# Designing a nanobody against ribosomal protein uL29

The target is the archaeal large ribosomal subunit protein uL29.

Target sequence: MVLKASDVREMDYLERRRALVDLREELMMLYSTQTGGGVSDNPAKAKILRKQIARILTVINEEKQEQFEDEV

Starting nanobody, numbered sequentially rather than by an antibody scheme: QVQLVESGGGLVQAGGSLRLSCAASGSISRIRFMGWYRQAPGKQRELVATIHDDGSTNYADSVKGRFTISRDNAKNTVYLQMNSLKPEDTAVYYCRHITRQNGAFAIYWGQGTQVTVSS

Computed backbone of the complex, before any changes:
């Protein structure tokens, strides 16, 4: 279920940015649960989130080198 | 598991209109992004239009002003209203959904529906 780089390249740039925000927010929530007195960690979920973030960032960085992004 | 079913394709004369529909079924979590892509014979698949769950849209330059994407979140369905069709719009049209499942994003493609615009 993890998006491949080819899958991410099929996404629009706005979709990539919003997906990145969602994943970072969920990872932050997961870490807060681990350290802030919530349910014990789910290391498999954290690994999946980090892997997807890295994949999206790689594609975003590749396209920034080729063309400018929006200012927002 | 998500399954996408396209409908509404067919043969139409130049200047005509078609409305494509794509319904999602199966174990559906939140569908974040919906979109339409197309692939003409001998060409790479290209973006036609995308729509986010907040209603924001993006269109390819070649279809701006002629095509309108919309979604019905209650039915998990995306639509593409295609007006002023040109022979250049002839392609297999694919819908694509991106969902959140188990803390991850997943991508799903439909089988494609043929749109043929005769001159």
């Amino acid at each position: 279920m993890v998006l491949k780089a080819s899958d991410v390249r099929e996404m629009d740039y706005l979709e990539r940015r919003r997906a990145l925000v969602d994943l970072r927010e969920e990872l932050m929530m997961l870490y807060s649960t681990q350290t802030g007195g919530g349910v014990s960690d789910n290391p498999a979920k954290a690994k999946i989130l980090r892997k997807q973030i890295a994949r999206i960032l790689t594609v975003i960085n590749e396209e920034k080198q080729e063309q400018f992004e929006d200012e927002v | 598991q998500v399954q996408l079913v396209e409908s509404g394709g067919g043969l139409v004369q130049a200047g005509g209109s078609l409305r494509l529909s794509c319904a999602a079924s199966g174990s559906i979590s939140r569908i974040r992004f919906m979109g339409w892509y197309r692939q003409a014979p001998g060409k790479q698949r290209e973006l036609v239009a995308t729509i986010h769950d907040d209603g924001s849209t993006n269109y390819a330059d070649s279809v701006k002003g002629r095509f309108t994407i919309s979604r019905d979140n209650a039915k998990n369905t995306v639509y593409l209203q295609m007006n002023s069709l040109k022979p250049e719009d002839t392609a297999v049209y694919y819908c694509r959904h991106i969902t959140r499942q188990n803390g991850a994003f997943a991508i799903y493609w439909g089988q494609g529906t043929q749109v043929t615009v005769s001159s």

All structures and binding effects described here are computed predictions, and none has been measured.

## CDR1, CDR2 and the base of CDR3

Trial 1. What happens to binding when the nanobody's Phe33 changes to Tyr, Thr50 to Ala, Asp54 to Glu and Gly103 to Gln?

Result: It likely falls far below that of the parent, the best design so far, which here is the starting nanobody. In the parent, Phe33 of CDR1 lies against the target's Met11, Glu15, Arg18 and Ala19. In CDR2, Thr50 touches the target's Glu15 and Asp54 pairs with its Arg18, while Gly103 of CDR3 hardly reaches the surface. The variant has no reliable modelled pose, so the cause is unclear.

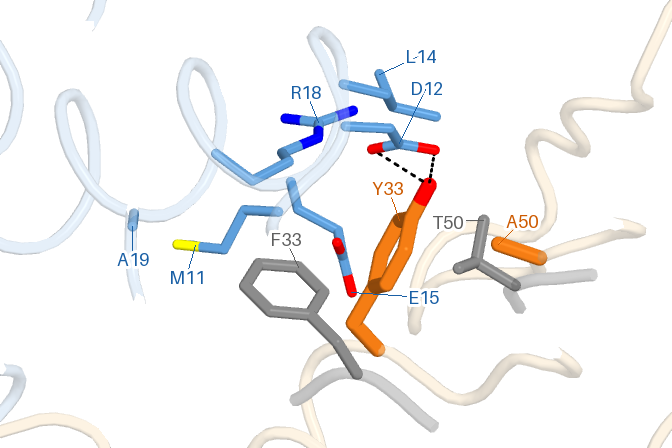
Phe33 to Tyr and Thr50 to Ala near the target's Met11, Glu15 and Arg18, with old side chains gray, new ones orange and target residues blue. These views use one predicted model apiece and draw its polar contacts as dashes; the text goes by what most predictions agree on, which may be fewer bonds.

Trial 2. Does changing Asp54 to Tyr and Arg96 to Asn make binding worse than the parent's?

Result: Yes, it is predicted to be far worse. Asp54 and the CDR3 residue Arg96 form salt bridges with the target's Arg18 and Glu15, respectively. Both replacements are uncharged, and no dependable pose emerges.

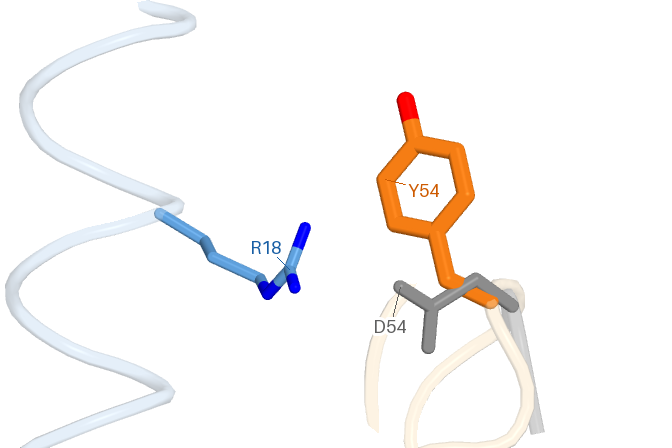
Asp54 to Tyr beside the target's Arg18, with the variant laid onto the parent's pose.

Trial 3. Does Arg96 to Thr raise binding?

Result: It doesn't; predicted binding drops sharply, and the pose becomes uncertain. Threonine is short and neutral, so this lone change suggests that the salt bridge to the target's Glu15 is an anchor.

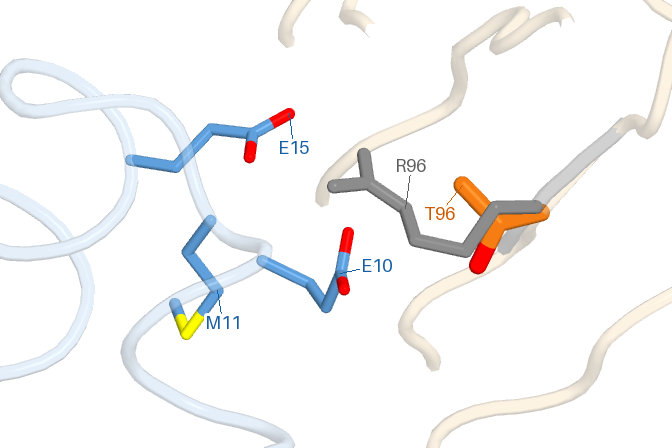
Arg96 to Thr near the target's Glu10, Met11 and Glu15, with the variant laid onto the parent's pose.

Trial 4. Is Arg96 to Leu a gain-of-affinity change?

Result: No, it greatly reduces predicted affinity, again without a trustworthy pose. Leucine offers hydrophobic bulk but nothing to pair with the carboxylate of the target's Glu15.

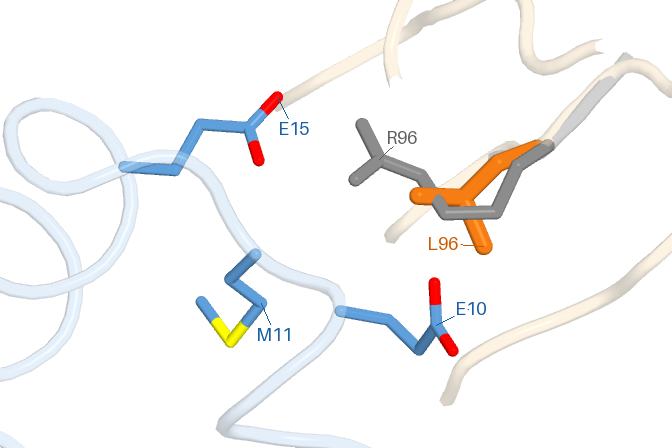
Arg96 to Leu near the target's Glu10, Met11 and Glu15, with the variant laid onto the parent's pose.

Trial 5. Is a variant with Arg32 to Lys, Phe33 to Ile, Arg96 to Phe and Tyr108 to Asp better, worse or the same?

Result: Far worse in predicted binding, with no settled pose. Lysine keeps the charge that CDR1's Arg32 offers the target's Asp22, isoleucine removes the ring at 33, and Tyr108 has no lasting contact to lose. Losing Arg96 could be enough, though the others may contribute.

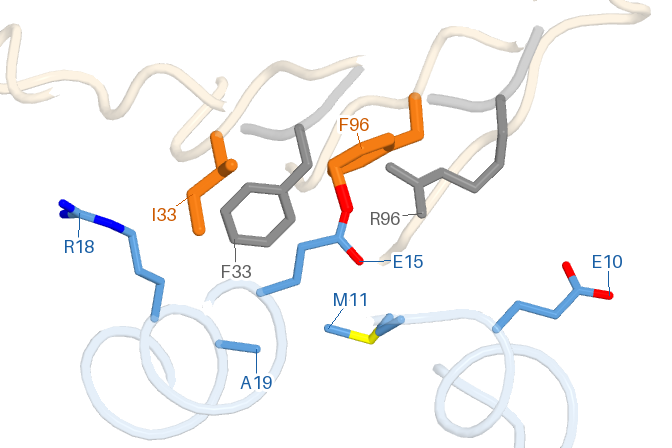
Phe33 to Ile and Arg96 to Phe near the target's Met11, Glu15 and Arg18.

Trial 6. What happens to binding with Arg32 to Phe and Phe33 to Trp?

Result: It likely goes down, and the variant cannot be placed reliably. Phenylalanine cannot keep the salt bridge to the target's Asp22, and tryptophan may crowd the helix face around its Glu15 and Arg18. These effects cannot be separated, and the starting nanobody remains the parent.

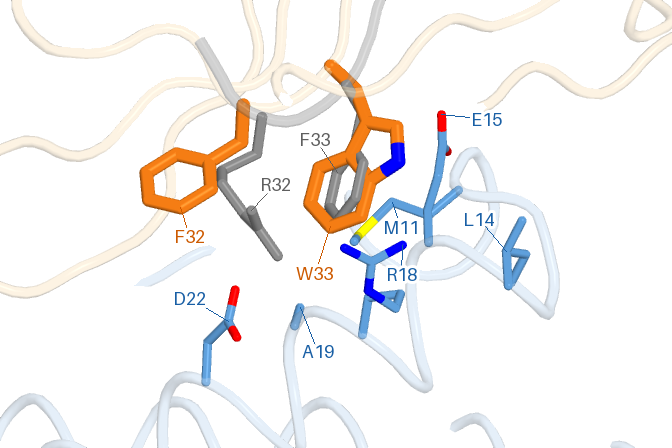
Arg32 to Phe and Phe33 to Trp near the target's Glu15, Arg18 and Asp22.

## CDR3, the target's helices and its N-terminus

Trial 7. Does Ala104 to Ile make binding worse than the parent's?

Result: No, it is predicted to be far better, and the change is carried forward. Alanine in this CDR3 position only grazes the target's Ile48 and Gln52, whereas isoleucine rests against Ile48. The nanobody's Arg100 also gains packing and a hydrogen bond with the target's Asp22, and framework Tyr37 settles against its Glu10. The larger hydrophobic side chain probably helps seat the whole loop.

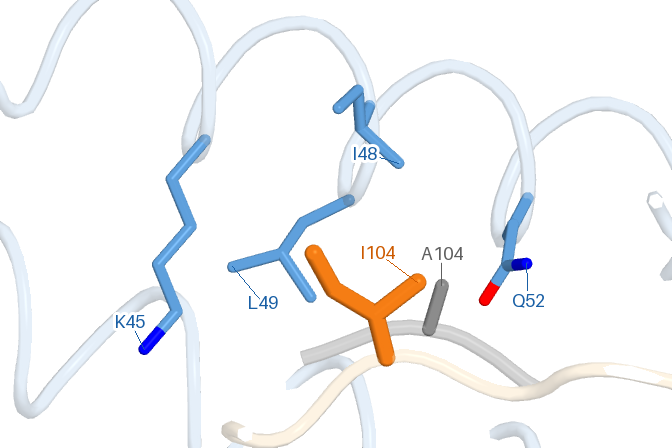
Ala104 to Ile near the target's Ile48, Leu49 and Gln52.

Trial 8. Do Phe105 to Trp and Ala106 to Leu raise binding?

Result: They don't; predicted binding is about flat, and neither is kept. Tryptophan covers the same patch as phenylalanine, the target's Leu3, Ala19, Asp22 and Leu23, and keeps the backbone hydrogen bond to its Gln52. Leucine extends the contact at 106 from the target's Met1 to Val2, with no evident net benefit.

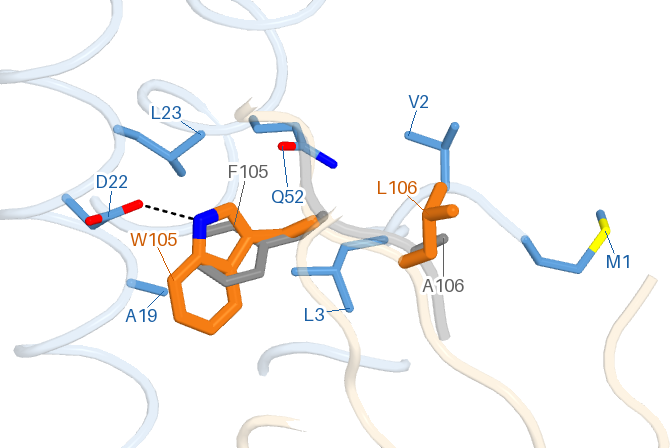
Phe105 to Trp and Ala106 to Leu near the target's Met1, Val2, Leu3 and Leu23.

Trial 9. Is Ile107 to Ala a gain-of-affinity change?

Result: No, predicted affinity falls steeply. Ile107 lies against the target's Met1, Leu3 and Asp7 and makes a backbone hydrogen bond with Met1. Alanine retains only the Asp7 contact, so in this parent the larger side chain seems to help hold the target's N-terminus.

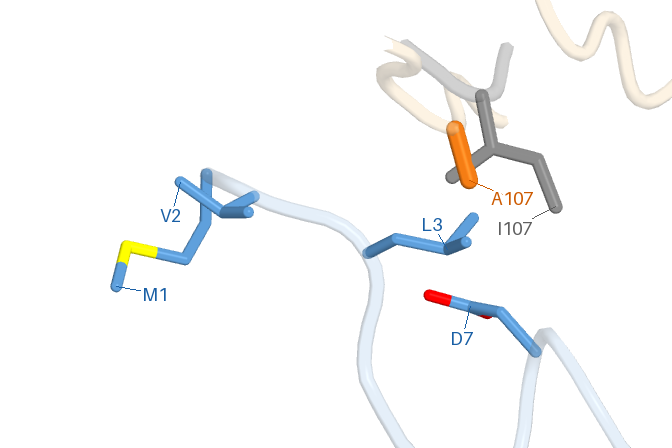
Ile107 to Ala near the target's Met1, Leu3 and Asp7.

Trial 10. Is Phe105 to Trp alone better, worse or the same?

Result: About the same in predicted binding, so the parent stays. The indole adds a hydrogen bond to the target's Asp22 but loses touch with its Leu3, and the nanobody's Arg32 gives up its salt bridge to Asp22. Gains and losses appear to balance.

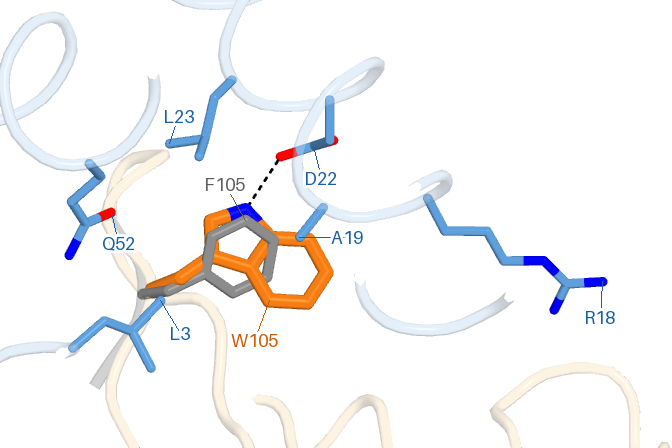
Phe105 to Trp near the target's Leu3, Ala19, Asp22 and Leu23.

Trial 11. What happens to binding with Arg96 to Tyr, Arg100 to Gln, Ile104 to Leu and Phe105 to Tyr?

Result: It likely drops a long way. Tyr96 offers the target's Glu15 a hydrogen bond in place of a salt bridge, and Gln100 loses the bridges to its Asp22 and Glu26. Leu104 spreads across the target's Ile48, Leu49 and Gln52, while Tyr105 trades contact with its Leu3 for a hydrogen bond to Asp22. Earlier trials make the loss of Arg96 the leading suspect.

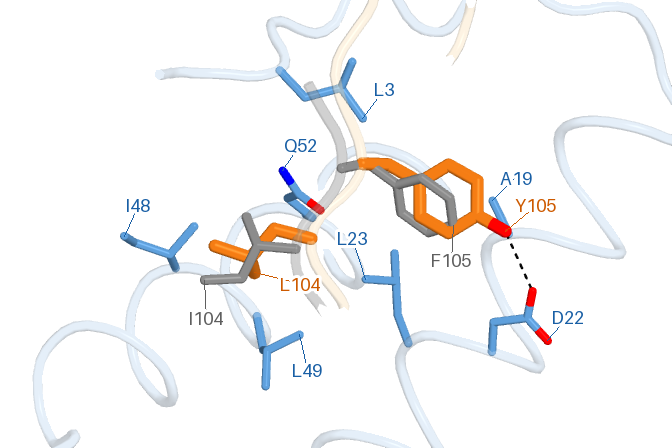
Ile104 to Leu and Phe105 to Tyr near the target's Asp22, Leu23, Ile48 and Gln52.

Trial 12. Do Arg96 to Lys and Gly103 to Gln make binding worse than the parent's?

Result: Yes, the prediction is far worse, with no credible pose. Lysine keeps the charge but may lack arginine's reach and geometry for the target's Glu15. Glutamine also adds bulk where glycine skims the target's Leu23, Glu26 and Leu49, so lysine cannot be judged alone.

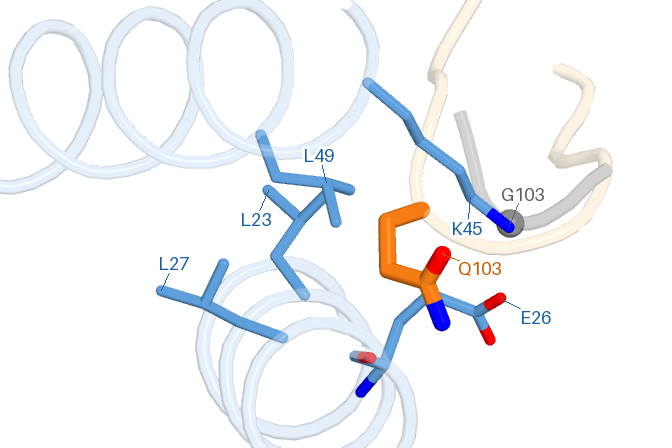
Gly103 to Gln near the target's Leu23, Glu26 and Leu49, with the variant laid onto the parent's pose.

Trial 13. Do Ile98 to Leu, Arg100 to Tyr, Phe105 to Trp and Ile107 to Ala together raise binding?

Result: They do in the prediction, and this variant becomes the parent. Leu98 keeps contact with the target's Met11 and adds its Glu15. Tyr100 stays against the target's Asp22 and hydrogen bonds to its Glu26, replacing the salt bridges. Trp105 gains a backbone hydrogen bond with the target's Leu3, which may offset Ala107's loss of the Met1 and Leu3 contacts. Alone, Trp105 is neutral and Ala107 harmful, so the other changes or the combination must supply the gain.

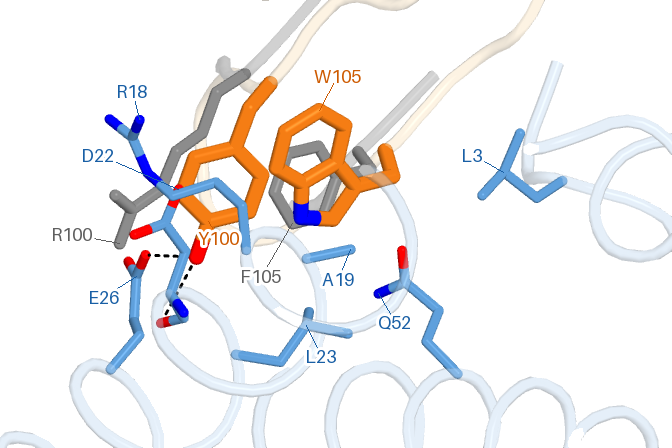
Arg100 to Tyr and Phe105 to Trp near the target's Leu3, Asp22, Leu23 and Glu26.

## CDR2 and the CDR3 loop

Trial 14. Is the combination of Phe33 to Leu, Thr50 to Tyr, His52 to Asn and Gly103 to Leu a gain in affinity?

Result: No, predicted affinity is greatly reduced, and the pose is unreliable. In the parent, Phe33 lies on the target's Glu15 and Arg18, while Thr50, His52 and the Gly103 backbone hydrogen bond to its Asp12, Arg18 and Gln52, respectively. Losing a ring or adding bulk could disturb this fit, but no single cause is identifiable.

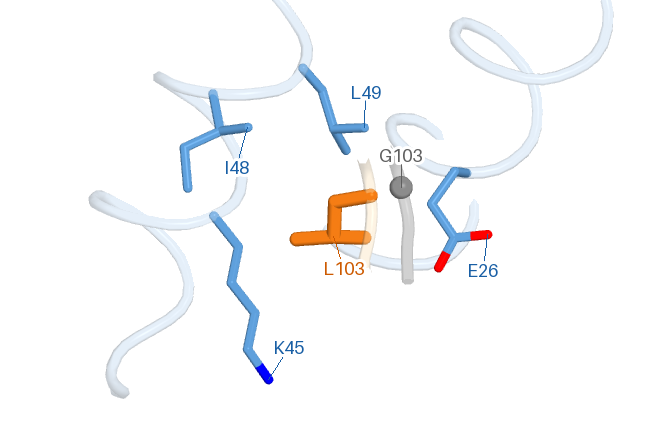
Gly103 to Leu near the target's Glu26, Lys45, Ile48 and Leu49.

Trial 15. Is Asn102 to Lys better, worse or the same?

Result: Far worse in predicted binding. Either side chain at this CDR3 position only brushes the target's Glu26 and Lys45, but the nanobody's Tyr100 loses its hydrogen bond to Glu26. Repulsion from the target's Lys45 is possible, though the contacts do not explain so large a fall.

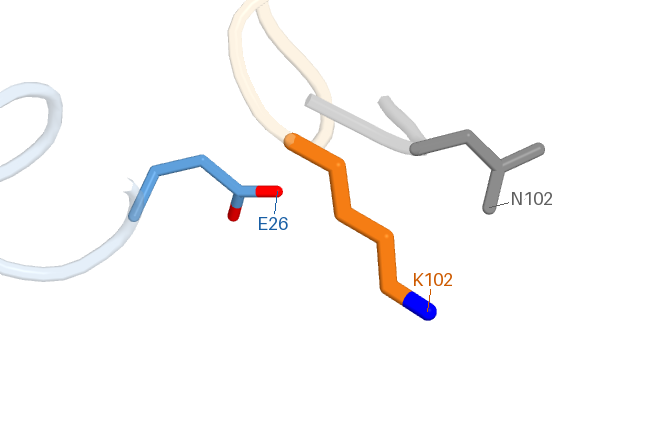
Asn102 to Lys near the target's Glu26, with the parent laid onto the new pose.

Trial 16. What happens to binding with His52 to Ser and Ser56 to Ile?

Result: It likely goes up, and both CDR2 changes are carried forward. Ser52 gives up histidine's hydrogen bond to the target's Arg18, while Ile56 reaches its Leu14, where serine makes no lasting contact. The nanobody's Phe33 also meets Leu14 and Trp105 meets Arg18, although Arg32 loses its salt bridge to the target's Asp22. Covering the hydrophobic Leu14 plausibly outweighs the lost polar contacts, but neither change is tested alone.

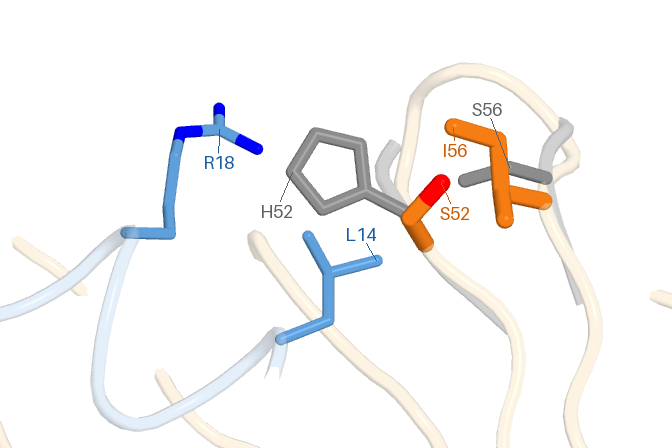
His52 to Ser and Ser56 to Ile near the target's Leu14 and Arg18.

Trial 17. Do Arg32 to Val, Thr50 to Glu, Tyr100 to Asn and Gly103 to His make binding worse than the parent's?

Result: No, it is predicted to be roughly equivalent, and the parent stays. Val32 replaces a like-charge encounter with the target's Arg18 by packing, and His103 adds hydrogen bonds to its Asp22 and Glu26. Against that, Glu50 puts negative charge beside the target's Asp12 and Glu15, Asn100 retains only a hydrogen bond to Asp22, and Ile56 leaves the target's Leu14. These effects may cancel.

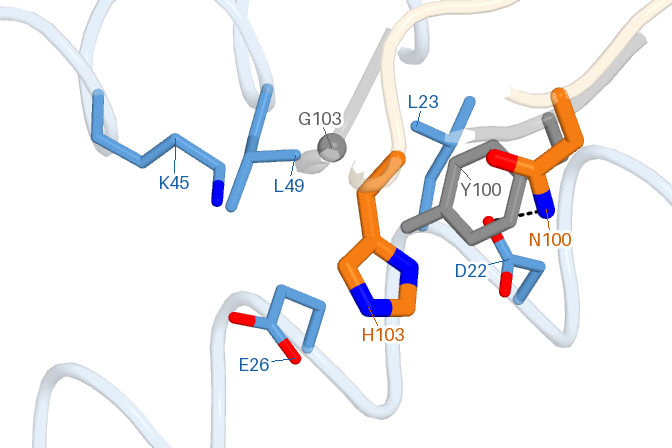
Tyr100 to Asn and Gly103 to His near the target's Asp22, Leu23 and Glu26.

Trial 18. Does Leu98 to Ile raise binding?

Result: It doesn't; restoring the original residue lowers predicted binding sharply. Isoleucine still touches the target's Met11 but no longer its Glu15. Phe33 loses the target's Leu14 and Trp105 its Arg18, and salt bridges gained by Arg32 and Asp54 do not compensate. Leucine branches farther from the backbone, which apparently suits this spot and supports the neighboring packing.

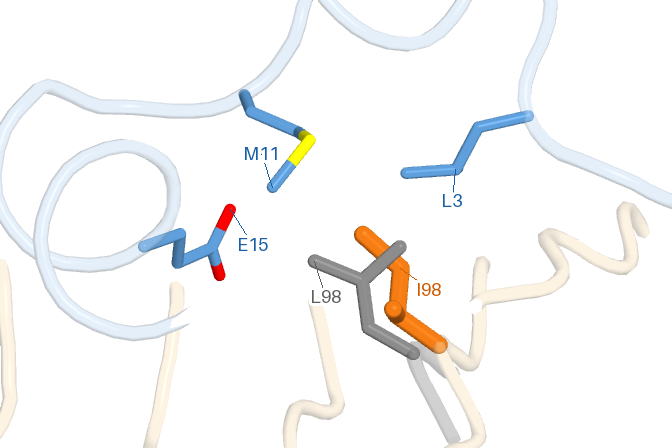
Leu98 to Ile near the target's Leu3, Met11 and Glu15.

Trial 19. Is Tyr100 to Phe a gain-of-affinity change?

Result: No, predicted affinity is about unchanged, and the change is not kept. The ring still lies against the target's Asp22 and Leu23, but the hydrogen bonds to Glu26 and the Asp22 backbone disappear. The nanobody's Arg32 regains its salt bridge to Asp22. The hydroxyl seems dispensable here.

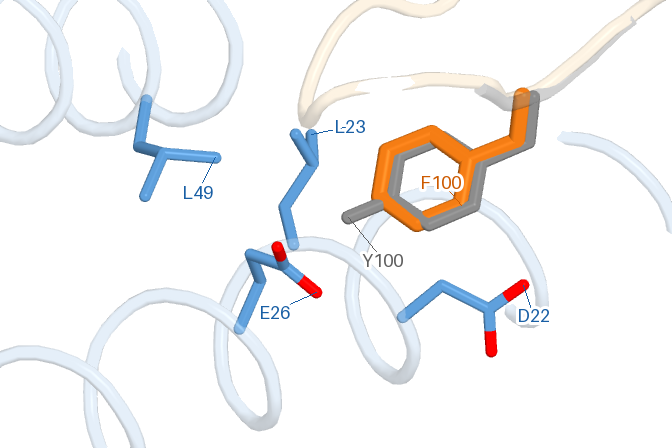
Tyr100 to Phe near the target's Asp22, Leu23 and Glu26.

## What the target wants from a binder

The best design comes from trial 16 and is predicted to bind far better than the start, with a confidently modelled interface. It carries His52 to Ser, Ser56 to Ile, Ile98 to Leu, Arg100 to Tyr, Ala104 to Ile, Phe105 to Trp and Ile107 to Ala.

Final nanobody: QVQLVESGGGLVQAGGSLRLSCAASGSISRIRFMGWYRQAPGKQRELVATISDDGITNYADSVKGRFTISRDNAKNTVYLQMNSLKPEDTAVYYCRHLTYQNGIWAAYWGQGTQVTVSS

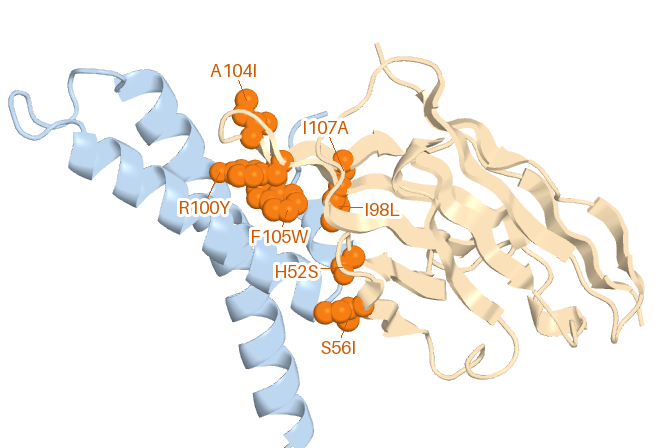
The whole final complex, with the target pale blue, the nanobody pale orange and side chains that differ from the start as orange spheres.

The predictions favor arginine at 96, paired with the target's Glu15, and leucine at 98, against its Met11 and Glu15. Every variant lacking Arg96 fares far worse. Phe33 also looks worth keeping, though it is only ever replaced alongside other changes. Framework residues Tyr37, Arg45 and Trp109 add contacts around the target's Glu10.

Around this core, the predictions favor hydrophobic coverage. Isoleucine at 104 gives a large gain, first meeting the target's Ile48 and, in the final model, its Val2. Isoleucine at 56, together with serine at 52, covers the target's Leu14. Position 105 accepts phenylalanine or tryptophan against the target's Ala19 and Leu23, and position 100 accepts tyrosine or phenylalanine beside its Asp22.

The predictions argue against replacing Arg96, restoring isoleucine at 98, placing lysine at 102, or shrinking Ile107 without accompanying CDR3 changes. They also caution against trading close packing for salt bridges at the edge of the site, which come and go without tracking predicted binding.